# Reshaping a nanobody against an excisionase-family DNA-binding domain

The surface this nanobody covers is a patch of helices and adjoining loops, where aromatic and aliphatic side chains lie among charged ones. It belongs to an excisionase-family DNA-binding domain protein from Geodermatophilus.

Target sequence: MSSNTTTPSAAATLTRWLREREAAEVTGFASGTLRQWRHHGRGPAFHRVGRTVLYDRAELHRFVMAGRVEMAIAT

Starting nanobody: QVQLVESGGGSVQAGGSLRLSCAASGSTLSSYPVGWFRQAPGKEREGVAALFPSVGDTYYADSVKGRFTVSLDNAKNTVYLQMNSLKPEDTALYYCAAIRATRGGGGGIRLKPYWGQGTQVTVSA

This is the structural model for those sequences.
Amino acid sequence: MSSNTTTPSAAATLTRWLREREAAEVTGFASGTLRQWRHHGRGPAFHRVGRTVLYDRAELHRFVMAGRVEMAIAT
Amino acid sequence: QVQLVESGGGSVQAGGSLRLSCAASGSTLSSYPVGWFRQAPGKEREGVAALFPSVGDTYYADSVKGRFTVSLDNAKNTVYLQMNSLKPEDTALYYCAAIRATRGGGGGIRLKPYWGQGTQVTVSA
Repeated sequence: MSSNTTTPSAAATLTRWLREREAAEVTGFASGTLRQWRHHGRGPAFHRVGRTVLYDRAELHRFVMAGRVEMAIAT
Repeated sequence: QVQLVESGGGSVQAGGSLRLSCAASGSTLSSYPVGWFRQAPGKEREGVAALFPSVGDTYYADSVKGRFTVSLDNAKNTVYLQMNSLKPEDTALYYCAAIRATRGGGGGIRLKPYWGQGTQVTVSA
């Protein structure tokens, strides 16, 4: 993962469909966080096309802003 | 720990505008998502708008798209919510949150929002 001093990738800036690294750039979360969420059946929705995992940019936004944030507080 | 203070709430007539501010201390807002949420009496708190500062993405709930704009002033470490064309159904207590992912137990990383205390917005017909 690039440091915060580098420009985000073109894909992270421009595309709807993001691989794990671009999804991490968009959200500010670590790639390992996204991977762990997938492994545990949690986190933002993703799609698998062959061996490739793709995130919909809008689903990343909704995941962060959905009521699941409220659930973590409430427990 | 980040501390957030909202301001700018008040009463306006339908069609009016307000700008909410969320000033942060203890951490910068430029690294993690910052969201605006609202809660009306008898309803669940809902996400309204957010800024994802790493790439500059914004999110808006469908009910506010085209009317609300979120922005960040890095120098002042402050996020703004510009609310235009306000409707009575926008009446709510508005909160900002800085949202991080933190380790919990059981190998689970969870979203952890850091909330401000809220500011009331009231829109009369």

All structures and binding outcomes here come from computation, with nothing measured at the bench. Nanobody residues are numbered sequentially along the chain. Each round applies swaps to the baseline, the best design so far.

## Round 1: Ile99Gln and Ile109Met

In CDR3, Ile99 rests on the target's Val64, while Ile109 lies against its Thr33, Gln36 and Trp37, with a backbone hydrogen bond to Trp37. As I read the prediction, this pair is a large loss for binding.

Gln99 still reaches Val64, but Met109 keeps only the packing against Trp37, a contact the binder's Leu111 loses. Branched hydrophobic side chains may fit here better than polar or flexible ones. The baseline stays.

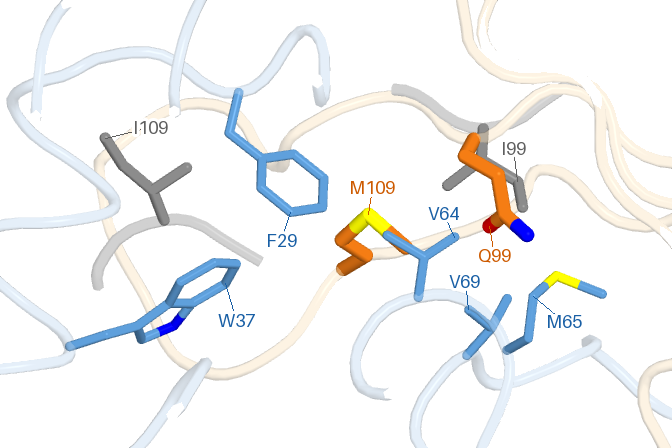
Ile109Met and Ile99Gln near target Trp37 and Val64, with the old binder laid onto the new pose, old side chains gray, new ones orange and target residues blue. Dashes in these pictures mark polar contacts in a single prediction; the text follows the consensus of the predictions, so the two can differ.

## Round 2: Val55Thr and Arg110Tyr

Val55 in CDR2 touches the target's Pro8, Ala12 and Val26, and Arg110 in CDR3 sits near the target's Arg42. Together, the mutations boost predicted affinity.

Thr55 settles against Glu25 and Val26, while Tyr110 lies along Arg42 and hydrogen-bonds to it. Relief of repulsion between the arginines is a plausible reason, though either swap could contribute. Both enter the baseline.

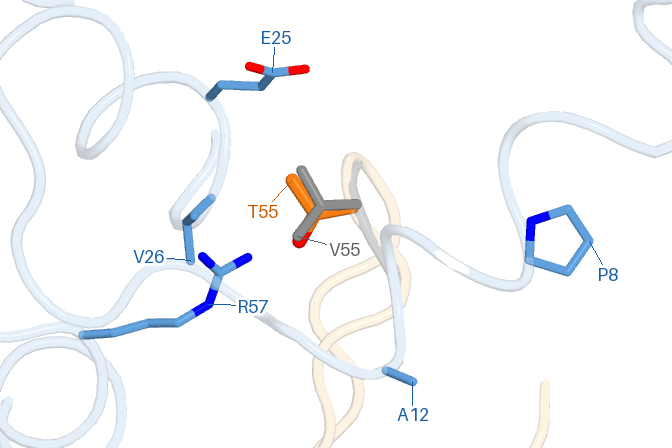
Val55Thr with target Pro8, Ala12, Glu25, Val26 and Arg57.

## Round 3: Ser31Met and Gly104Asp

Ser31 in CDR1 grazes the target's Gly28, and Gly104 in CDR3 has no lasting contact. The computed binding verdict is much worse.

Neither new side chain finds a steady partner, and the binder's Pro33 loses the target's Thr27. The contacts explain little, although replacing glycine may restrict the loop's shape. Both swaps are dropped.

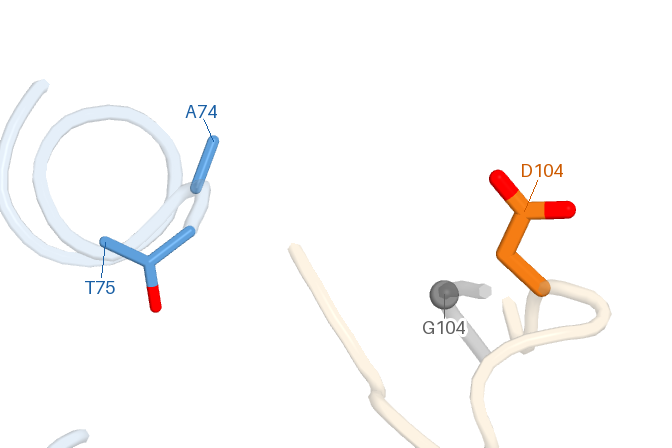
Gly104Asp with target Ala74 and Thr75.

## Round 4: Pro33Phe and Ile99Val

Pro33 in CDR1 sits against the target's Thr27 and Val64, and Ile99 shares Val64. I read these swaps as a heavy loss for predicted binding.

The variant has no reliable placement on the target. A phenyl ring may be too large for the proline's space, but the shorter Val99 could also matter. Neither is kept.

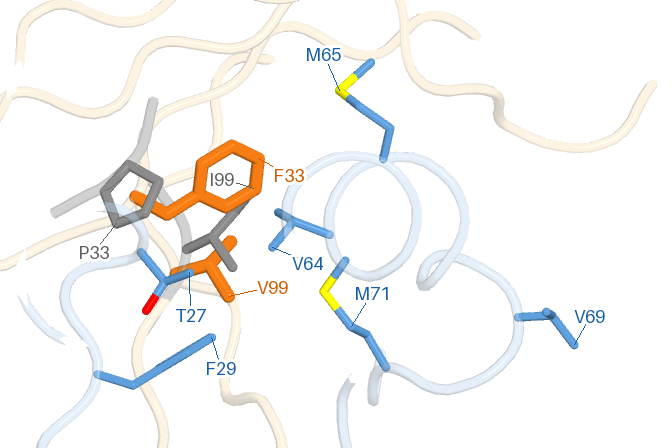
Pro33Phe and Ile99Val with target Thr27, Phe29 and Val64.

## Round 5: Pro113Tyr

Pro113, late in CDR3, leans on the target's Val69. This mutation raises the expected affinity.

The binder shifts, and Tyr113 hydrogen-bonds to the target's backbone at Val64 and Gly67, where a helix gives way to a loop. Helix ends often expose carbonyls, and tyrosine offers reach and a hydrogen-bond donor that proline lacks. That probably explains the gain, and the swap joins the baseline.

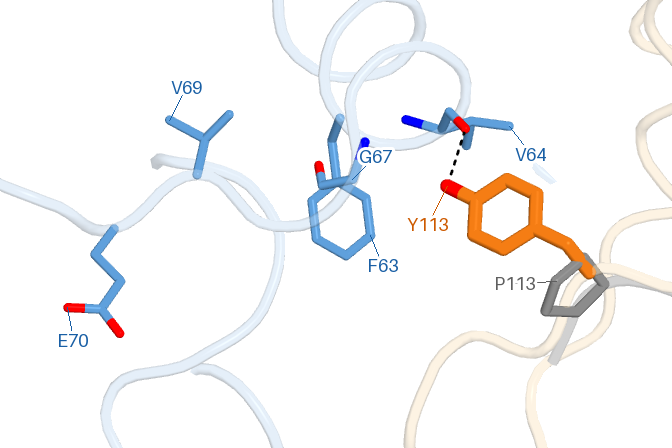
Pro113Tyr with target Val64, Gly67 and Val69.

## Round 6: Tyr32Phe and Phe52Tyr

Tyr32 in CDR1 covers the target's Gly28, and Phe52 in CDR2 nestles against its Val26, His61 and Val64. Modelled binding comes out far worse.

No dependable pose emerges. One ring loses a hydroxyl and the other gains one; burying that group at position 52 could be costly, but the effects cannot be separated. The baseline holds.

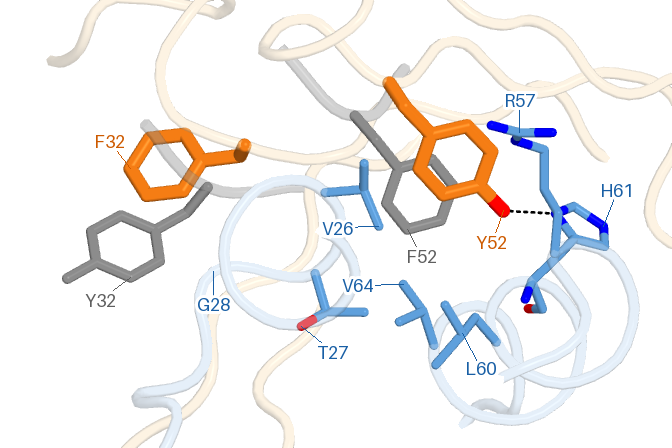
Phe52Tyr and Tyr32Phe with target Val26, Gly28, His61 and Val64.

## Round 7: Ser31Asp, Tyr32Arg, Ser54Asp and Tyr113Ser

Ser31 skims the target's Thr27 and Gly28, Tyr32 covers Gly28, and Ser54 in CDR2 brushes Glu25. Tyr113 bonds to the target's backbone at Val64 and Gly67. To my eye, the prediction is a major loss for binding.

The complex is too uncertain to read. Ser113 is probably too short to replace tyrosine's bonds, and Asp54 may repel the target's Glu25. All four swaps are discarded.

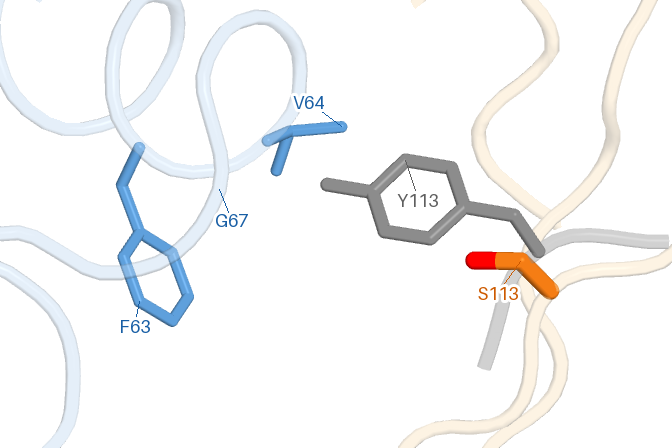
Tyr113Ser near target Phe63, Val64 and Gly67, with the variant laid onto the earlier design's pose.

## Round 8: Ser31Asn, Pro33Asn, Thr55Ser and Gly108Glu

Ser31 lightly meets the target's Thr27 and Gly28, Pro33 contacts Thr27, Phe29 and Val64, and Thr55 lies against Glu25 and Val26. Gly108 in CDR3 grazes the target's Gln36 and Arg42. These mutations strengthen predicted binding.

In a shifted pose, Asn33 hydrogen-bonds to the target's backbone at Thr27, Ser55 at Val26, and the unchanged Ser54 at Glu25, Val26 and Gly28. Glu108 rests against Arg42, a suitable neighbour for an acid, while Asn31 has no steady partner. The binder's Tyr32 lets go of Gly28, and its Phe52 of Val26.

Small polar side chains seem to suit the exposed backbone at this helix end, though no swap can be credited alone. All four carry forward.

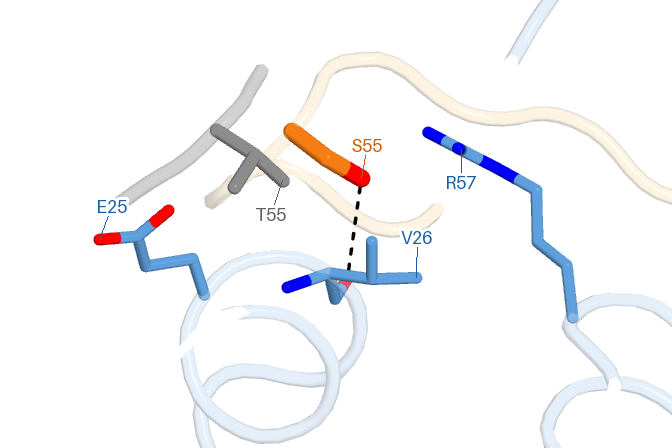
Thr55Ser with target Glu25, Val26 and Arg57.

## Round 9: Asp57Gly

The binder's Asp57, in CDR2, forms a salt bridge with the target's Arg57 and both touches and hydrogen-bonds to its His61. The predicted verdict on binding is sharply worse.

Gly57 holds neither partner. The pose moves, and although Phe52 picks up the target's Thr27, Ser54 loses its bond to Val26. This lone swap suggests that the carboxylate anchors CDR2, so Asp57 stays.

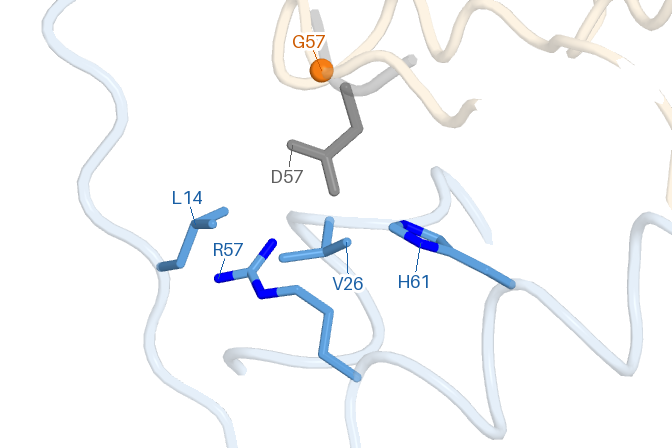
Asp57Gly with target Val26, Arg57 and His61.

## Round 10: Ala50Leu, Phe52Trp, Ser55Arg and Asp57Lys

Along CDR2, Ala50 touches the target's Met65, Phe52 meets His61 and Val64, Ser55 bonds to Val26, and Asp57 engages Arg57 and His61. I see a steep loss for binding in this prediction.

The variant finds no convincing pose. Every side chain grows, and Lys57 puts positive charge where an acid faced the target's arginine, so crowding and repulsion are both plausible. The baseline is unchanged.

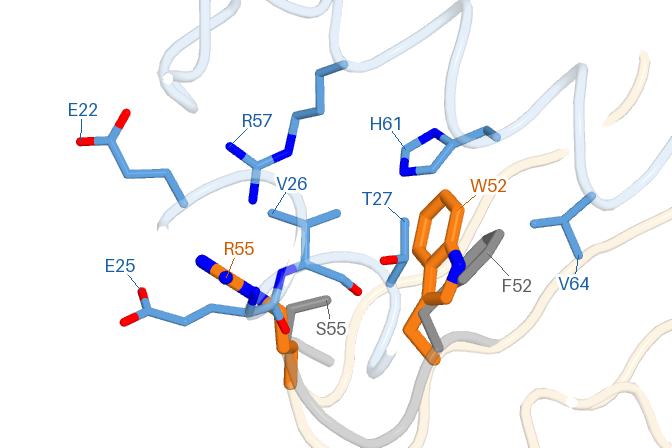
Phe52Trp and Ser55Arg near target Val26, Arg57, His61 and Val64, with the variant laid onto the earlier design's pose.

## Round 11: Ala50Val, Gly56Ser, Tyr59Ile and Leu111Gly

In CDR2, Ala50 meets the target's Met65, Tyr59 spans His61 and Met65, and Gly56 has no steady partner. Leu111 in CDR3 sits among the target's Phe29, Trp37, Phe63 and Val64. The mutations severely compromise modelled affinity.

Val50 and Ile59 keep their contacts and Ser56 adds none, but Gly111 only skims the hydrophobic pocket. The binder shifts, gaining a backbone bond from its Gly47 to Met65, while Ile99 loses Val64 and Ser54 loses its bonds to Val26 and Gly28. The emptied pocket is my main suspect. Nothing carries forward.

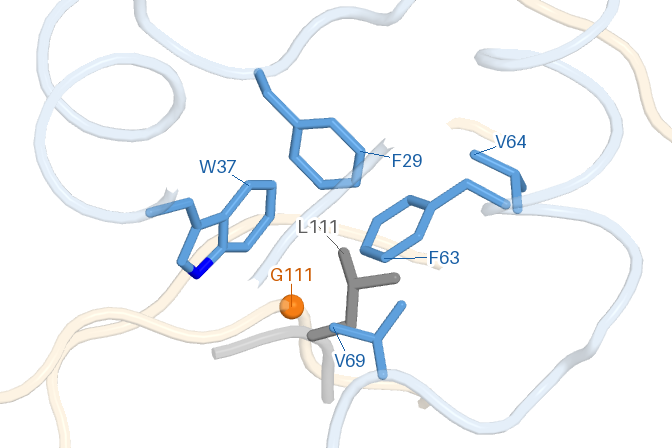
Leu111Gly with target Phe29, Trp37, Phe63, Val64 and Val69.

## Round 12: Ala50Thr and Thr58Gln

Ala50 contacts the target's Met65, and Thr58 in CDR2 just reaches its His61. Computed binding holds about steady.

Thr50 keeps Met65 and adds a hydrogen bond to His61, which Gln58 still only grazes. As the pose adjusts, Phe52 gains the target's Val26, Thr27 and Leu60, while Asp57 loses its packing against His61. These changes may cancel out, and the baseline stays.

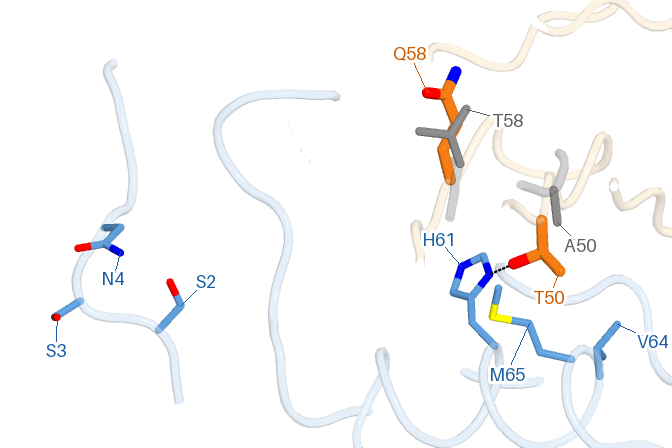
Ala50Thr and Thr58Gln with target His61, Val64 and Met65.

## Round 13: Asn33Gln and Leu111Phe

Asn33 bonds to the target's backbone at Thr27, and Leu111 fills the pocket by its Phe29 and Trp37. In my reading, predicted binding takes a large loss.

No trustworthy arrangement results. Glutamine may overreach the backbone partner, or the rigid ring may fit the pocket poorly. Both swaps are set aside.

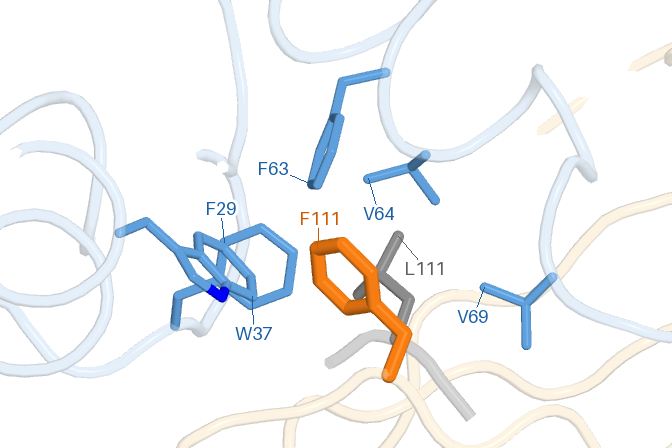
Leu111Phe near target Phe29, Trp37, Phe63 and Val64, with the variant laid onto the earlier design's pose.

## Round 14: Ala50Lys, Phe52Leu, Tyr59Leu and Leu111Trp

Ala50, Phe52 and Tyr59 together cover the target's His61, Val64 and Met65, while Leu111 occupies the neighbouring pocket. These mutations greatly reduce expected affinity.

The binder cannot be placed with any certainty. CDR2 loses aromatic surface and gains a charge near Met65, while tryptophan may overfill the pocket. Any of these could be responsible, and none is kept.

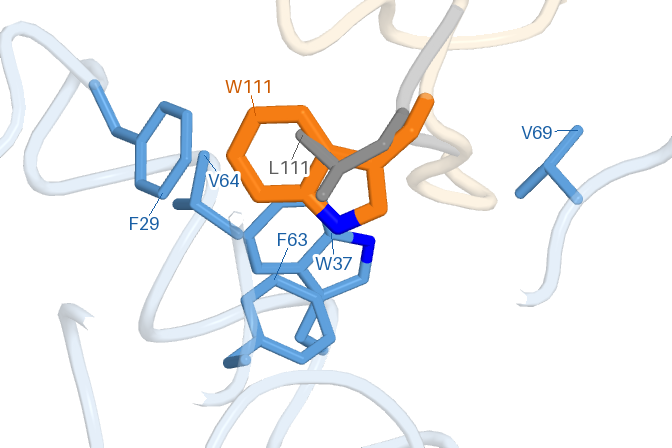
Leu111Trp near target Phe29, Trp37, Phe63 and Val64, with the variant laid onto the earlier design's pose.

## Round 15: Asn33Pro, Ser55Val, Ile109Pro and Tyr113Phe

Asn33 bonds to the target's backbone at Thr27, Ser55 at Val26, and Tyr113 at Val64 and Gly67. Ile109 lies along its Thr33, Gln36 and Trp37. The verdict on modelled binding is far worse.

Pro109 preserves isoleucine's contacts, but Pro33, Val55 and Phe113 all lose their hydrogen bonds. In the shifted pose, Glu108 gains the target's His40 and Ser54 loses its bond to Gly28. The missing polar groups probably explain the drop. The baseline remains.

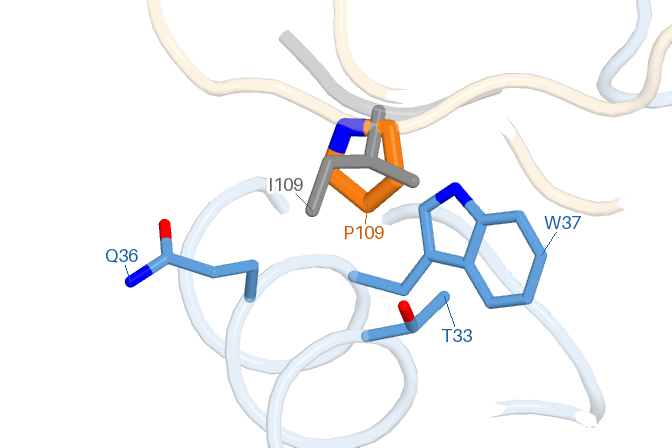
Ile109Pro with target Thr33, Gln36 and Trp37.

## Round 16: Leu51Thr, Gly56Leu, Ile99Val and Ile109Val

In CDR2, Leu51 brushes the target's Thr6 and Gly56 has no stable contact. Ile99 touches the target's Val64, and Ile109 its Thr33, Gln36 and Trp37. I take this set as a loss for predicted binding.

Thr51 and Leu56 find no steady partners, and Val99 keeps Val64. Val109 retains Thr33 and Trp37, trading packing against Gln36 for a backbone hydrogen bond. Such modest changes leave the cause unclear. The swaps are dropped.

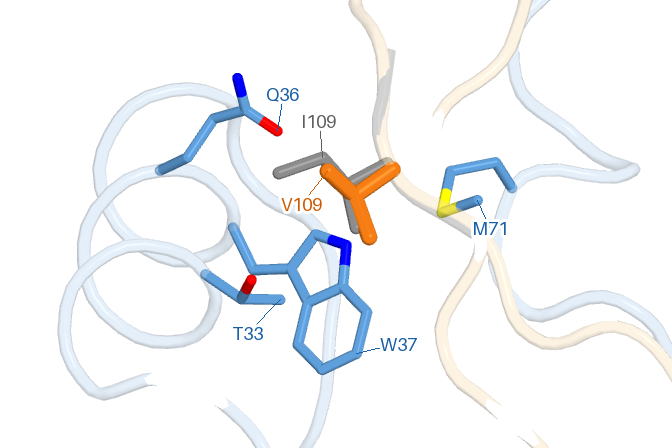
Ile109Val with target Thr33, Gln36 and Trp37.

## Round 17: Leu111Tyr

Leu111 is surrounded by the target's Phe29, Trp37, Phe63 and Val64. The mutation cuts predicted affinity drastically.

Tyr111 touches the same residues, but the pose shifts and the binder's Lys112, Tyr113 and Tyr114 meet the target's Ala72. The contacts alone do not explain the loss; I infer that a large ring with a hydroxyl fits this pocket poorly. Leu111 stays.

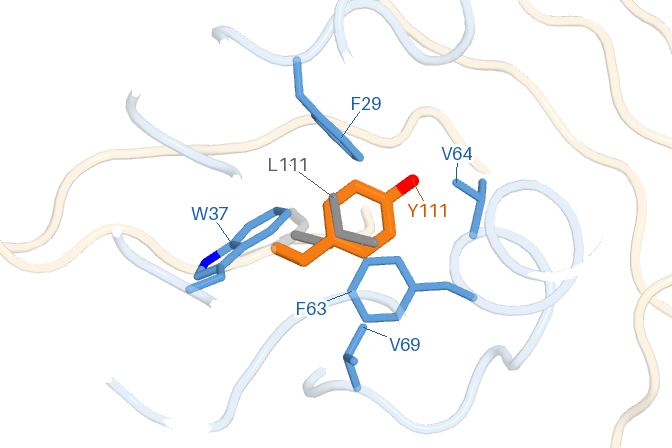
Leu111Tyr with target Phe29, Trp37, Phe63, Val64 and Val69.

## The resulting design

The best design is the round 8 baseline, carrying Ser31Asn, Pro33Asn, Val55Ser, Gly108Glu, Arg110Tyr and Pro113Tyr. It is predicted to bind far better than the start, with a confidently modelled interface.

Final sequence: QVQLVESGGGSVQAGGSLRLSCAASGSTLSNYNVGWFRQAPGKEREGVAALFPSSGDTYYADSVKGRFTVSLDNAKNTVYLQMNSLKPEDTALYYCAAIRATRGGGGEIYLKYYWGQGTQVTVSA

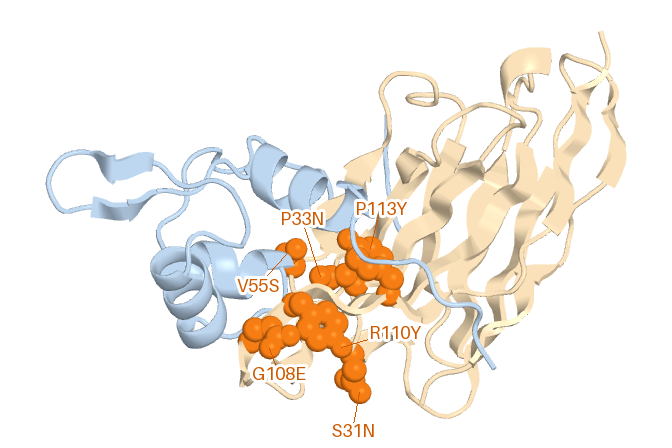
The whole final complex, with the target pale blue, the binder pale orange and side chains that differ from the start as orange spheres.

## What this target wants from a binder

The predictions favor a closely fitted hydrophobic centre. Binder Leu111 fills the pocket of target Phe29, Trp37, Phe63 and Val64, supported by Ile99, Ala101 and Ile109. The binder's Phe37, Ala50, Phe52 and Tyr59 cover the target helix bearing His61, Val64 and Met65, and position 50 also tolerates threonine in one paired swap.

Around that centre, they favor hydrogen bonds to the target's backbone: short polar side chains at binder positions 33, 54 and 55 for the Glu25 to Gly28 stretch, and Tyr113 with framework Arg45 near Gly67. The target's arginines appear to suit acidic neighbours, with binder Asp57 facing Arg57 and Glu108 beside Arg42.

The predictions argue against removing Asp57, placing positive charge beside those arginines, stripping the polar groups that reach the backbone, and putting glycine or an aromatic ring at position 111. The firmest evidence comes from the single swaps Pro113Tyr, Asp57Gly and Leu111Tyr; the other preferences are inferred from combined swaps and modelled contacts.